# Fitting a nanobody to a DUF6968 protein

The target is a DUF6968 domain-containing protein, or possibly one domain of it: MQADRLGKPLFTRTYHYGDGRKLVVRIWNPNKTQAPMFCWYQMGDGSLQRVPGVDPLGALFTAMRAIEMHLSYIRKNTDKELHWKGALPEGELGLPTFYPNDEKKD

The starting binder is a nanobody: EVQLVESGGGLVQAGGSLRLSCVASGINISGLALAWYRQPPGNERDWVATILGRLIFYADSVKGRFTVSRDNAKNTLYLQMNSLEPEDTATYYCWDQFREIWGQGTLVTVSS

Folding the sequences together gives this model.
């Protein structure tokens, strides 16, 4: 699926790498997805991604969680300075972070 | 260096069960978005299931019959397939959504 076939993103947000390059995150309206419901999103110039949900609100929430997990992955593995300008508190990525205690991780 | 390797496919009679494994190397699966897809002969890859943190989602066609689980100690994602039908015949793929990496696939054939 090409991004321009999805129309205008419902939401966008800009993050910054440590060197100042931008990472623009885009989320599309889930009510145009096929069954099961999907919410489409894009990390910068990367491939279109989708996550499932039971309904449009659930798919949107799941997309926000997937984006946060991906940003945290980038921060851990690629660029620890990845940030959202104006975050409160400082250093926050501004997306749901419902992390359980990962006691099963080796 | 980052790899996903599926195994556990084979021939099975309708009504039977199989457990597929997807072993990851070079990455820790506990913080990833992972999925199972399948490609029936002559068709496109279809979404089967997604695991995102503690959330697990299933396609309607497999809900109640297939179960995804994860073993972080073995860095392995599982797909338990029960009550298999001939329509489940496909090559099954593990997918890492963040790195956009596919495994090589494992063939499941369900005979009537």
């Amino acid at each position: 699926m090409q991004a321009d076939r999805l129309g205008k993103p419902l939401f966008t947000r800009t993050y910054h790498y440590g060197d100042g390059r931008k990472l623009v995150v885009r989320i599309w309206n889930p009510n145009k997805t096929q069954a099961p419901m999907f919410c489409w999103y894009q990390m910068g110039d990367g491939s279109l991604q989708r996550v499932p949900g039971v309904d449009p609100l659930g798919a949107l929430f799941t997309a926000m969680r997937a984006i946060e997990m991906h940003l945290s992955y980038i921060r851990k593995n690629t660029d620890k300075e990845l940030h959202w300008k104006g975050a409160l508190p400082e250093g926050e990525l501004g997306l749901p972070t419902f992390y359980p205690n990962d006691e099963k991780k080796d | 260096e980052v790899q996903l390797v599926e195994s556990g496919g084979g021939l099975v009679q309708a009504g039977g069960s199989l457990r597929l494994s997807c072993v990851a190397s070079g990455i820790n699966i506990s913080g990833l978005a992972l999925a199972w897809y399948r490609q029936p002969p002559g068709n496109e890859r279809d979404w089967v299931a997604t695991i995102l943190g503690r959330l697990i989602f299933y396609a309607d066609s497999v809900k109640g019959r297939f179960t995804v689980s994860r073993d972080n100690a073995k860095n392995t994602l599982y797909l338990q397939m029960n009550s298999l039908e001939p329509e489940d015949t496909a090559t099954y793929y593990c997918w890492d959504q963040f790195r956009e990496i596919w495994g090589q696939g494992t063939l499941v054939t369900v005979s009537s």

The site spans a helical face (target Thr62 to Tyr73), strands carrying target Tyr41 and Gln49 to Pro52, and nearby loops. Numbering is sequential along each chain, without an antibody scheme.

Nothing here is measured: structures and outcomes are all computed predictions. Each trial alters the best design so far, called the reference.

## 1. Position 32

In CDR1, Leu32 rests against target Tyr73. Does tyrosine in its place improve predicted affinity?

Result: No, it is about equal. Tyr32 meets the same ring, apparently adding nothing, and Leu32 stays.

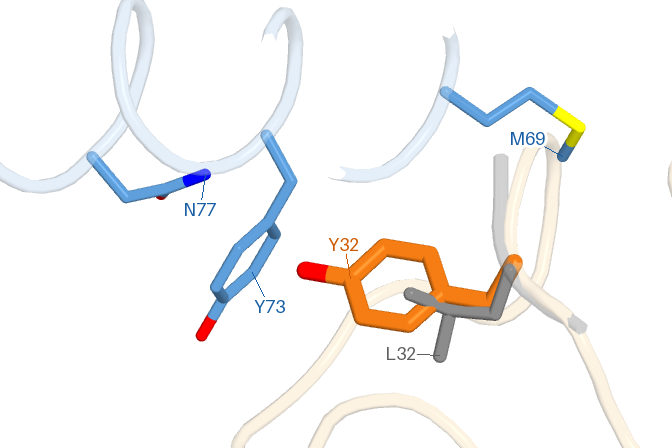
Tyrosine in place of Leu32 near target Tyr73, with the old side chain gray, the new one orange and target residues blue. These views use one predicted model apiece and draw its polar contacts as dashes; a bond that most other predictions lack is treated as absent in the text.

## 2. Positions 52, 54 and 97

In CDR2, Leu52 touches target Ala66 and Met69, while Arg54 has no steady partner. In CDR3, Gln97 hydrogen-bonds to target Tyr41 and the target's Arg50 backbone. Do glycine, lysine and leucine, respectively, weaken or strengthen the modelled grip?

Result: They weaken it greatly, leaving no reliable placement, and are dropped. Lost packing and lost hydrogen bonds could both contribute.

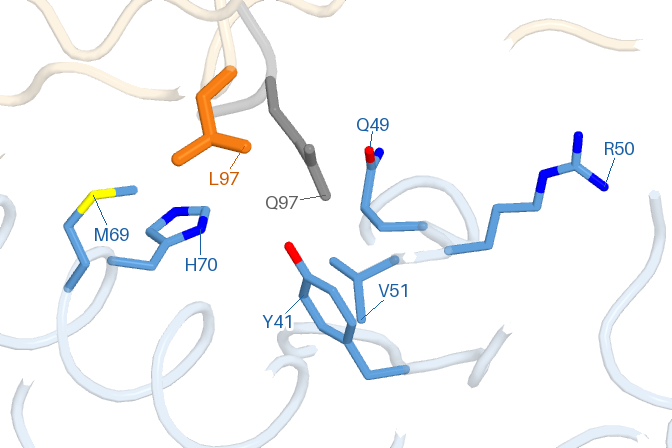
Leucine in place of Gln97, near target Tyr41, Gln49 and Arg50.

## 3. Position 99

Arg99 in CDR3 lies against target Tyr73 and hydrogen-bonds to it. Does methionine in its place leave predicted affinity intact?

Result: Yes, essentially. Met99 keeps the packing alone, suggesting that the charge and hydrogen bond are dispensable here. The reference stands.

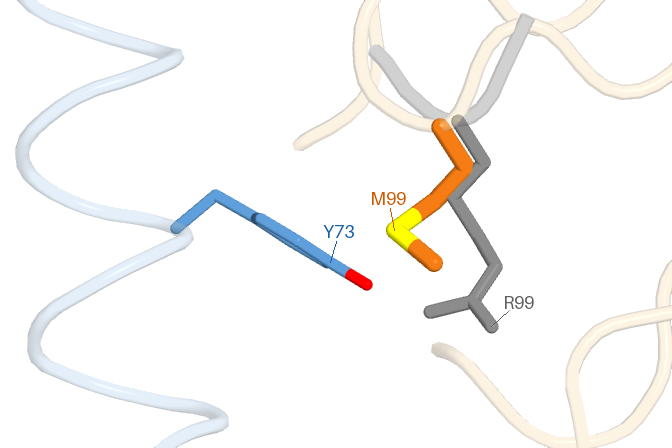
Methionine in place of Arg99, beside target Tyr73.

## 4. Position 33

Ala33 in CDR1 only grazes target Met69. Does leucine in its place give better predicted affinity?

Result: Yes, better. Leu33 reaches target Ala66, and binder Gln97 gains a hydrogen bond to target Gln49. The larger side chain probably fills spare room beside the helix. This becomes the reference.

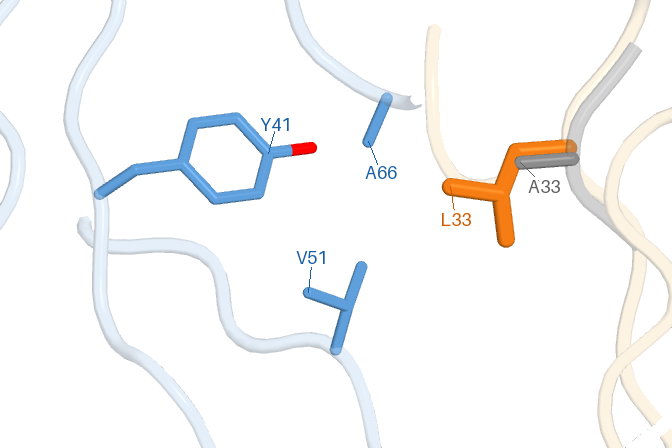
Leucine in place of Ala33, near target Val51 and Ala66.

## 5. Positions 27, 31 and 54

Binder Ile27 contacts target Tyr73, Gly31 brushes target Met69, and Arg54 now touches target Asp102. What do valine, glutamate and tyrosine, respectively, do to the modelled grip?

Result: It is essentially unchanged. Glu31 forms a salt bridge with target Lys76 and Tyr54 meets target Phe98 and Tyr99, but Val27 only skims target Tyr73. Gains and losses may cancel. The reference stands.

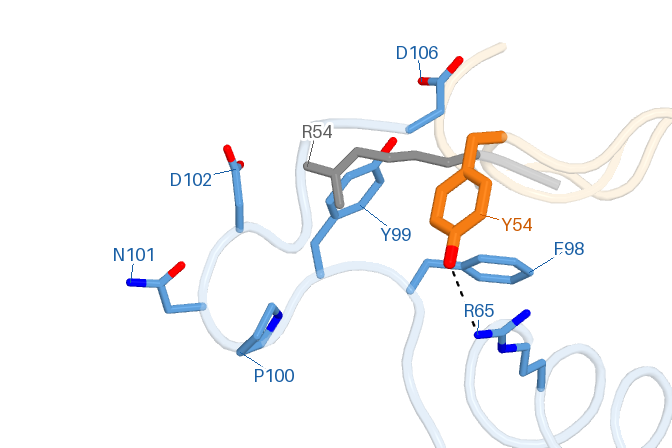
Tyrosine in place of Arg54, near target Phe98, Tyr99 and Asp102.

## 6. Position 52

Leu52 sits against target Arg65, Ala66 and Met69. Does predicted affinity hold with glutamine in its place?

Result: No, it drops sharply, and the binder's position becomes uncertain. A polar amide probably suits this largely nonpolar patch poorly. Leu52 stays.

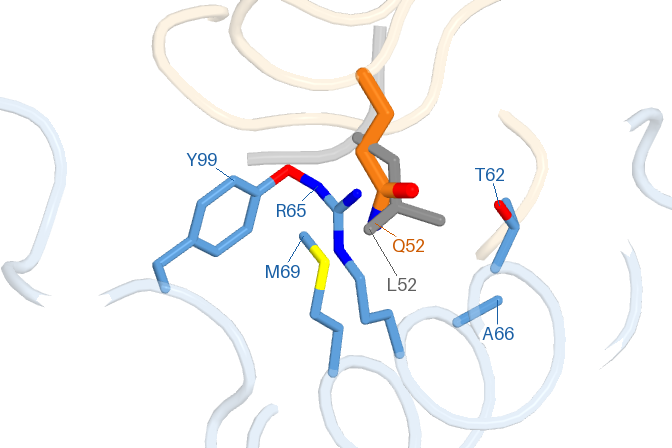
Glutamine in place of Leu52, near target Arg65, Ala66 and Met69.

## 7. Position 100

Glu100 in CDR3 hydrogen-bonds to target Ser47 and Gln49. Does asparagine in its place raise predicted affinity?

Result: No, it is far poorer, with no trustworthy binding arrangement. Shorter and uncharged, asparagine may be unable to sustain those bonds. Glu100 stays.

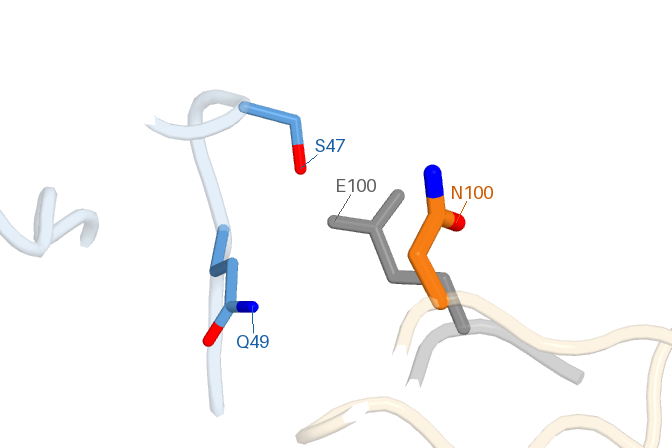
Asparagine in place of Glu100, near target Ser47 and Gln49.

## 8. Position 57

Phe57 in CDR2 covers target Pro52, Gly53 and Thr62. Does lysine in its place loosen or tighten the modelled grip?

Result: It loosens it greatly, and no dependable placement emerges. A flexible, charged chain is likely a poor substitute for a flat ring on this surface. Phe57 stays.

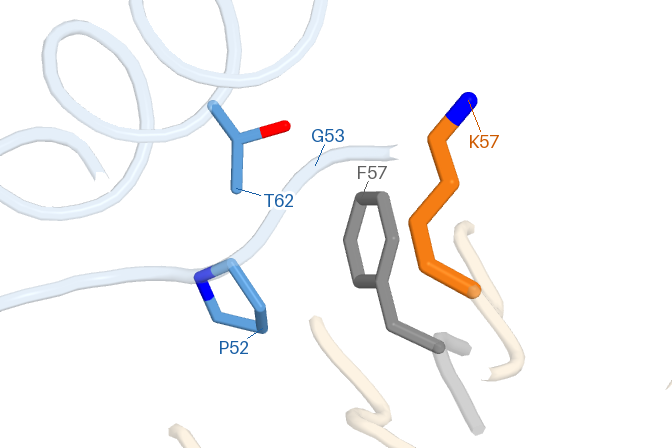
Lysine in place of Phe57, near target Pro52, Gly53 and Thr62.

## 9. Positions 27, 54 and 99

Binder Ile27 and Arg99 contact target Tyr73, the arginine also through a hydrogen bond, and Arg54 touches target Asp102. Is predicted affinity unchanged with valine in place of Ile27, tyrosine in place of Arg54 and asparagine in place of Arg99?

Result: No, it rises greatly, making this the reference. Val27 and Asn99 both meet target Tyr73, with the hydrogen bond preserved. Tyr54 lies against target Tyr99 and Glu103, while Leu33 eases off target Ala66.

Trial 5 shared the valine and tyrosine, which hints that Asn99 matters, but it also carried Glu31, so no single change earns the credit.

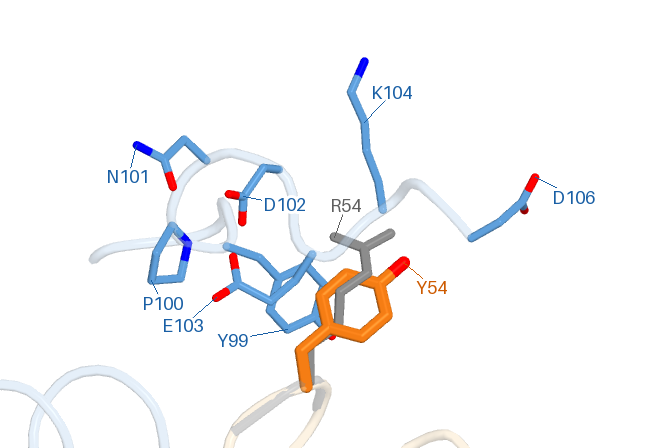
Tyrosine in place of Arg54, near target Tyr99, Asp102 and Glu103.

## 10. Position 99

Asn99 touches and hydrogen-bonds to target Tyr73. Does phenylalanine in its place improve predicted affinity?

Result: No, it is far poorer. Phe99 still meets target Tyr73, but binder Phe98 loses hold of that ring. Since methionine was tolerated without a hydrogen bond, rigid bulk may be the problem. Asn99 stays.

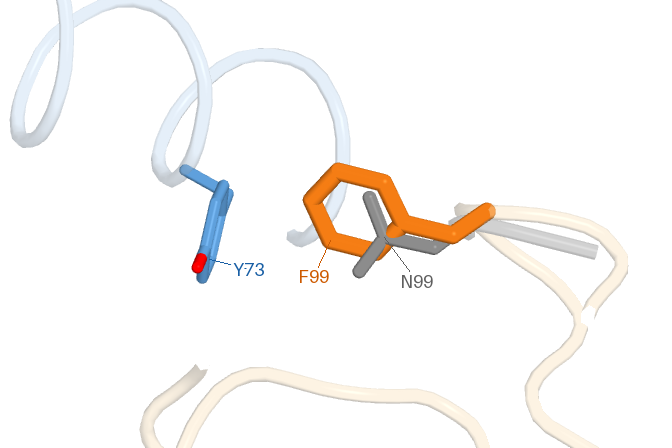
Phenylalanine in place of Asn99, beside target Tyr73.

## 11. Positions 33, 53 and 98

Binder Leu33 lightly touches target Val51 and Ala66, and binder Gly53 grazes target Met69. In CDR3, Phe98 nestles against target Met69, His70 and Tyr73. Do alanine, aspartate and tryptophan, respectively, weaken or strengthen the modelled grip?

Result: They weaken it greatly and are dropped. Asp53 gains a salt bridge to target Arg65 and Trp98 extends to target Ala66, but Ala33 has no steady contact and Phe57 leaves target Gly53. Reversing the helpful leucine change may contribute, though the contacts do not settle the cause.

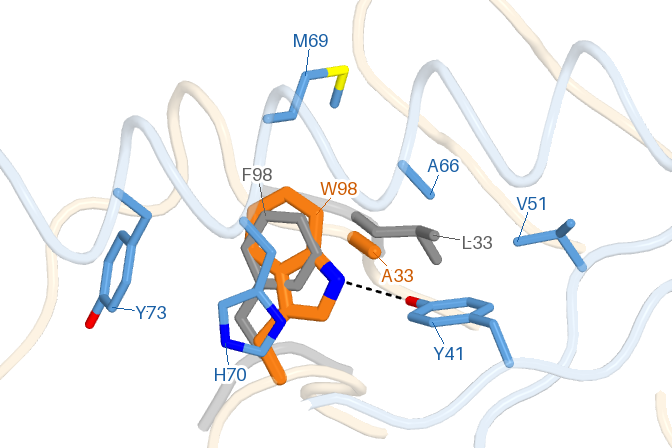
Tryptophan in place of Phe98 and alanine in place of Leu33, near target Ala66, Met69, His70 and Tyr73.

## 12. Positions 31, 50 and 98

Binder Gly31 brushes target Met69, Thr50 in CDR2 touches target Pro52, and binder Phe98 lies on target Met69, His70 and Tyr73. Does predicted affinity survive valine, tyrosine and aspartate in their respective places?

Result: No, it falls steeply, and the reference stands. Val31 makes only glancing contacts and Tyr50 still meets target Pro52. Asp98 retains only target His70, the binder shifts, and Leu52 loses target Met69. Swapping a ring for a charge is a plausible cause, but is not tested alone.

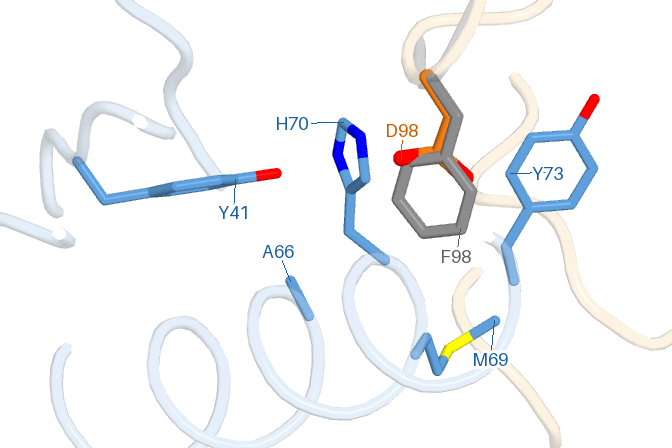
Aspartate in place of Phe98, near target Met69, His70 and Tyr73.

## 13. Position 57

Phe57 lies over target Pro52, Gly53 and Thr62. Does tryptophan in its place give better predicted affinity?

Result: No, poorer. Trp57 keeps those partners, and binder Leu55 gains target Phe98, but Tyr54 loses target Tyr99. The bigger ring may nudge CDR2 out of position. Phe57 stays.

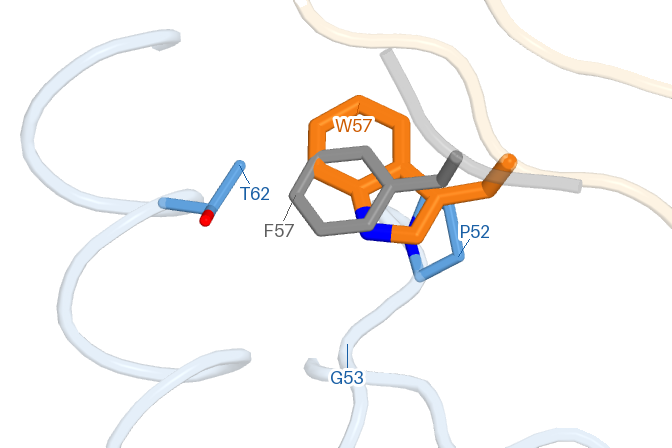
Tryptophan in place of Phe57, near target Pro52, Gly53 and Thr62.

## 14. Position 53

Binder Gly53 in CDR2 hardly reaches target Met69. Does asparagine in its place weaken or strengthen the modelled grip?

Result: It strengthens it, and this becomes the reference. Asn53, Leu52 and Tyr54 all gain contact with target Phe98, and Tyr54 hydrogen-bonds to target Arg65. Asparagine seems to help CDR2 settle against that target ring.

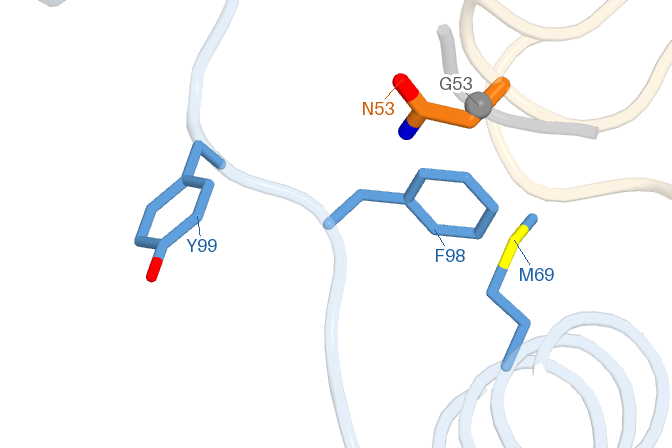
Asparagine in place of Gly53, near target Met69, Phe98 and Tyr99.

## 15. Position 50

Thr50 rests on target Pro52. Does serine in its place leave predicted affinity intact?

Result: No, it drops. Ser50 has no lasting contact, suggesting that threonine's methyl group supplies the packing. Thr50 stays.

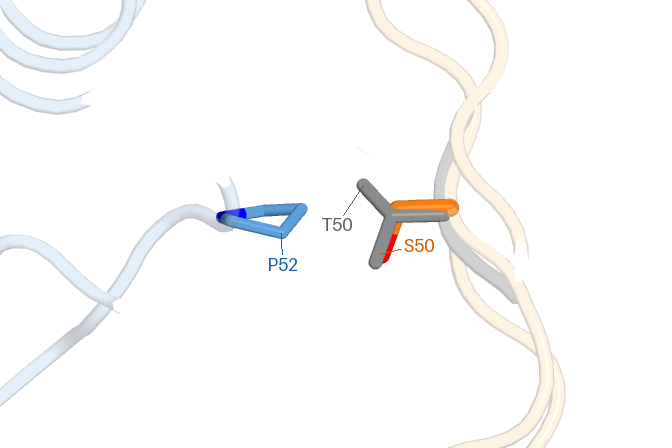
Serine in place of Thr50, near target Pro52.

## 16. Position 52

Leu52 touches target Ala66, Met69 and Phe98. Does isoleucine in its place raise predicted affinity?

Result: No, it is about equal. Ile52 keeps target Met69 and Phe98 but loses Ala66, and Gln97 loses a hydrogen bond to target Gln49. Similar size and nonpolar character apparently suffice. Leu52 stays.

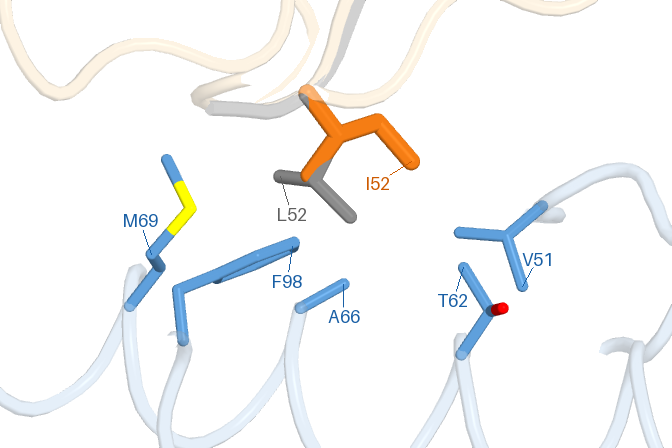
Isoleucine in place of Leu52, near target Ala66, Met69 and Phe98.

## The best design

The reference from trial 14 is best overall, with a confidently modelled interface and far better predicted binding than the start. It carries the changes to Val27, Leu33, Asn53, Tyr54 and Asn99.

Its sequence is: EVQLVESGGGLVQAGGSLRLSCVASGVNISGLLLAWYRQPPGNERDWVATILNYLIFYADSVKGRFTVSRDNAKNTLYLQMNSLEPEDTATYYCWDQFNEIWGQGTLVTVSS

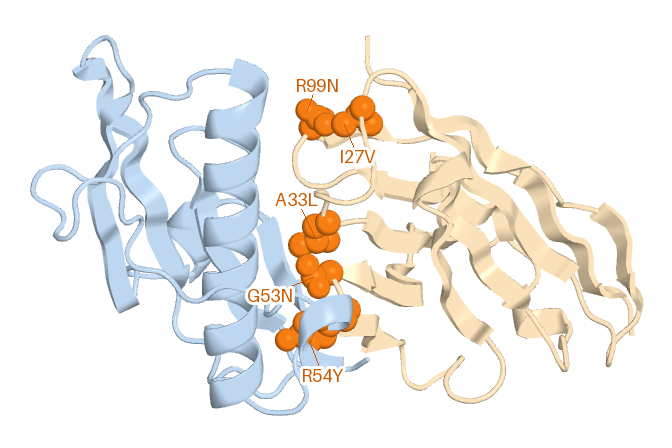
The final complex, with the target pale blue, the binder pale orange and side chains that differ from the start as orange spheres.

## What this target wants

On the target helix around Ala66, Met69 and Tyr73, the predictions favor nonpolar cover: binder leucine or isoleucine at 52, and leucine over alanine at 33. Binder Phe98 sits here too, though it is never changed alone. Val27, Leu32 and a compact Asn99 surround target Tyr73.

Over target Pro52, they favor binder Phe57 and Thr50, beside the untested framework Trp47. Binder Asn53 helps, apparently by bringing CDR2, including Tyr54, against target Phe98. Along the polar edge, they favor keeping binder Glu100 for target Ser47 and Gln49, and probably Gln97 for target Tyr41, Gln49 and the Arg50 backbone.

They disfavor glutamine at binder position 52, lysine or tryptophan at 57, phenylalanine at 99, serine at 50 and asparagine at 100. A new salt bridge is no guarantee either: neither design that gains one improves predicted binding.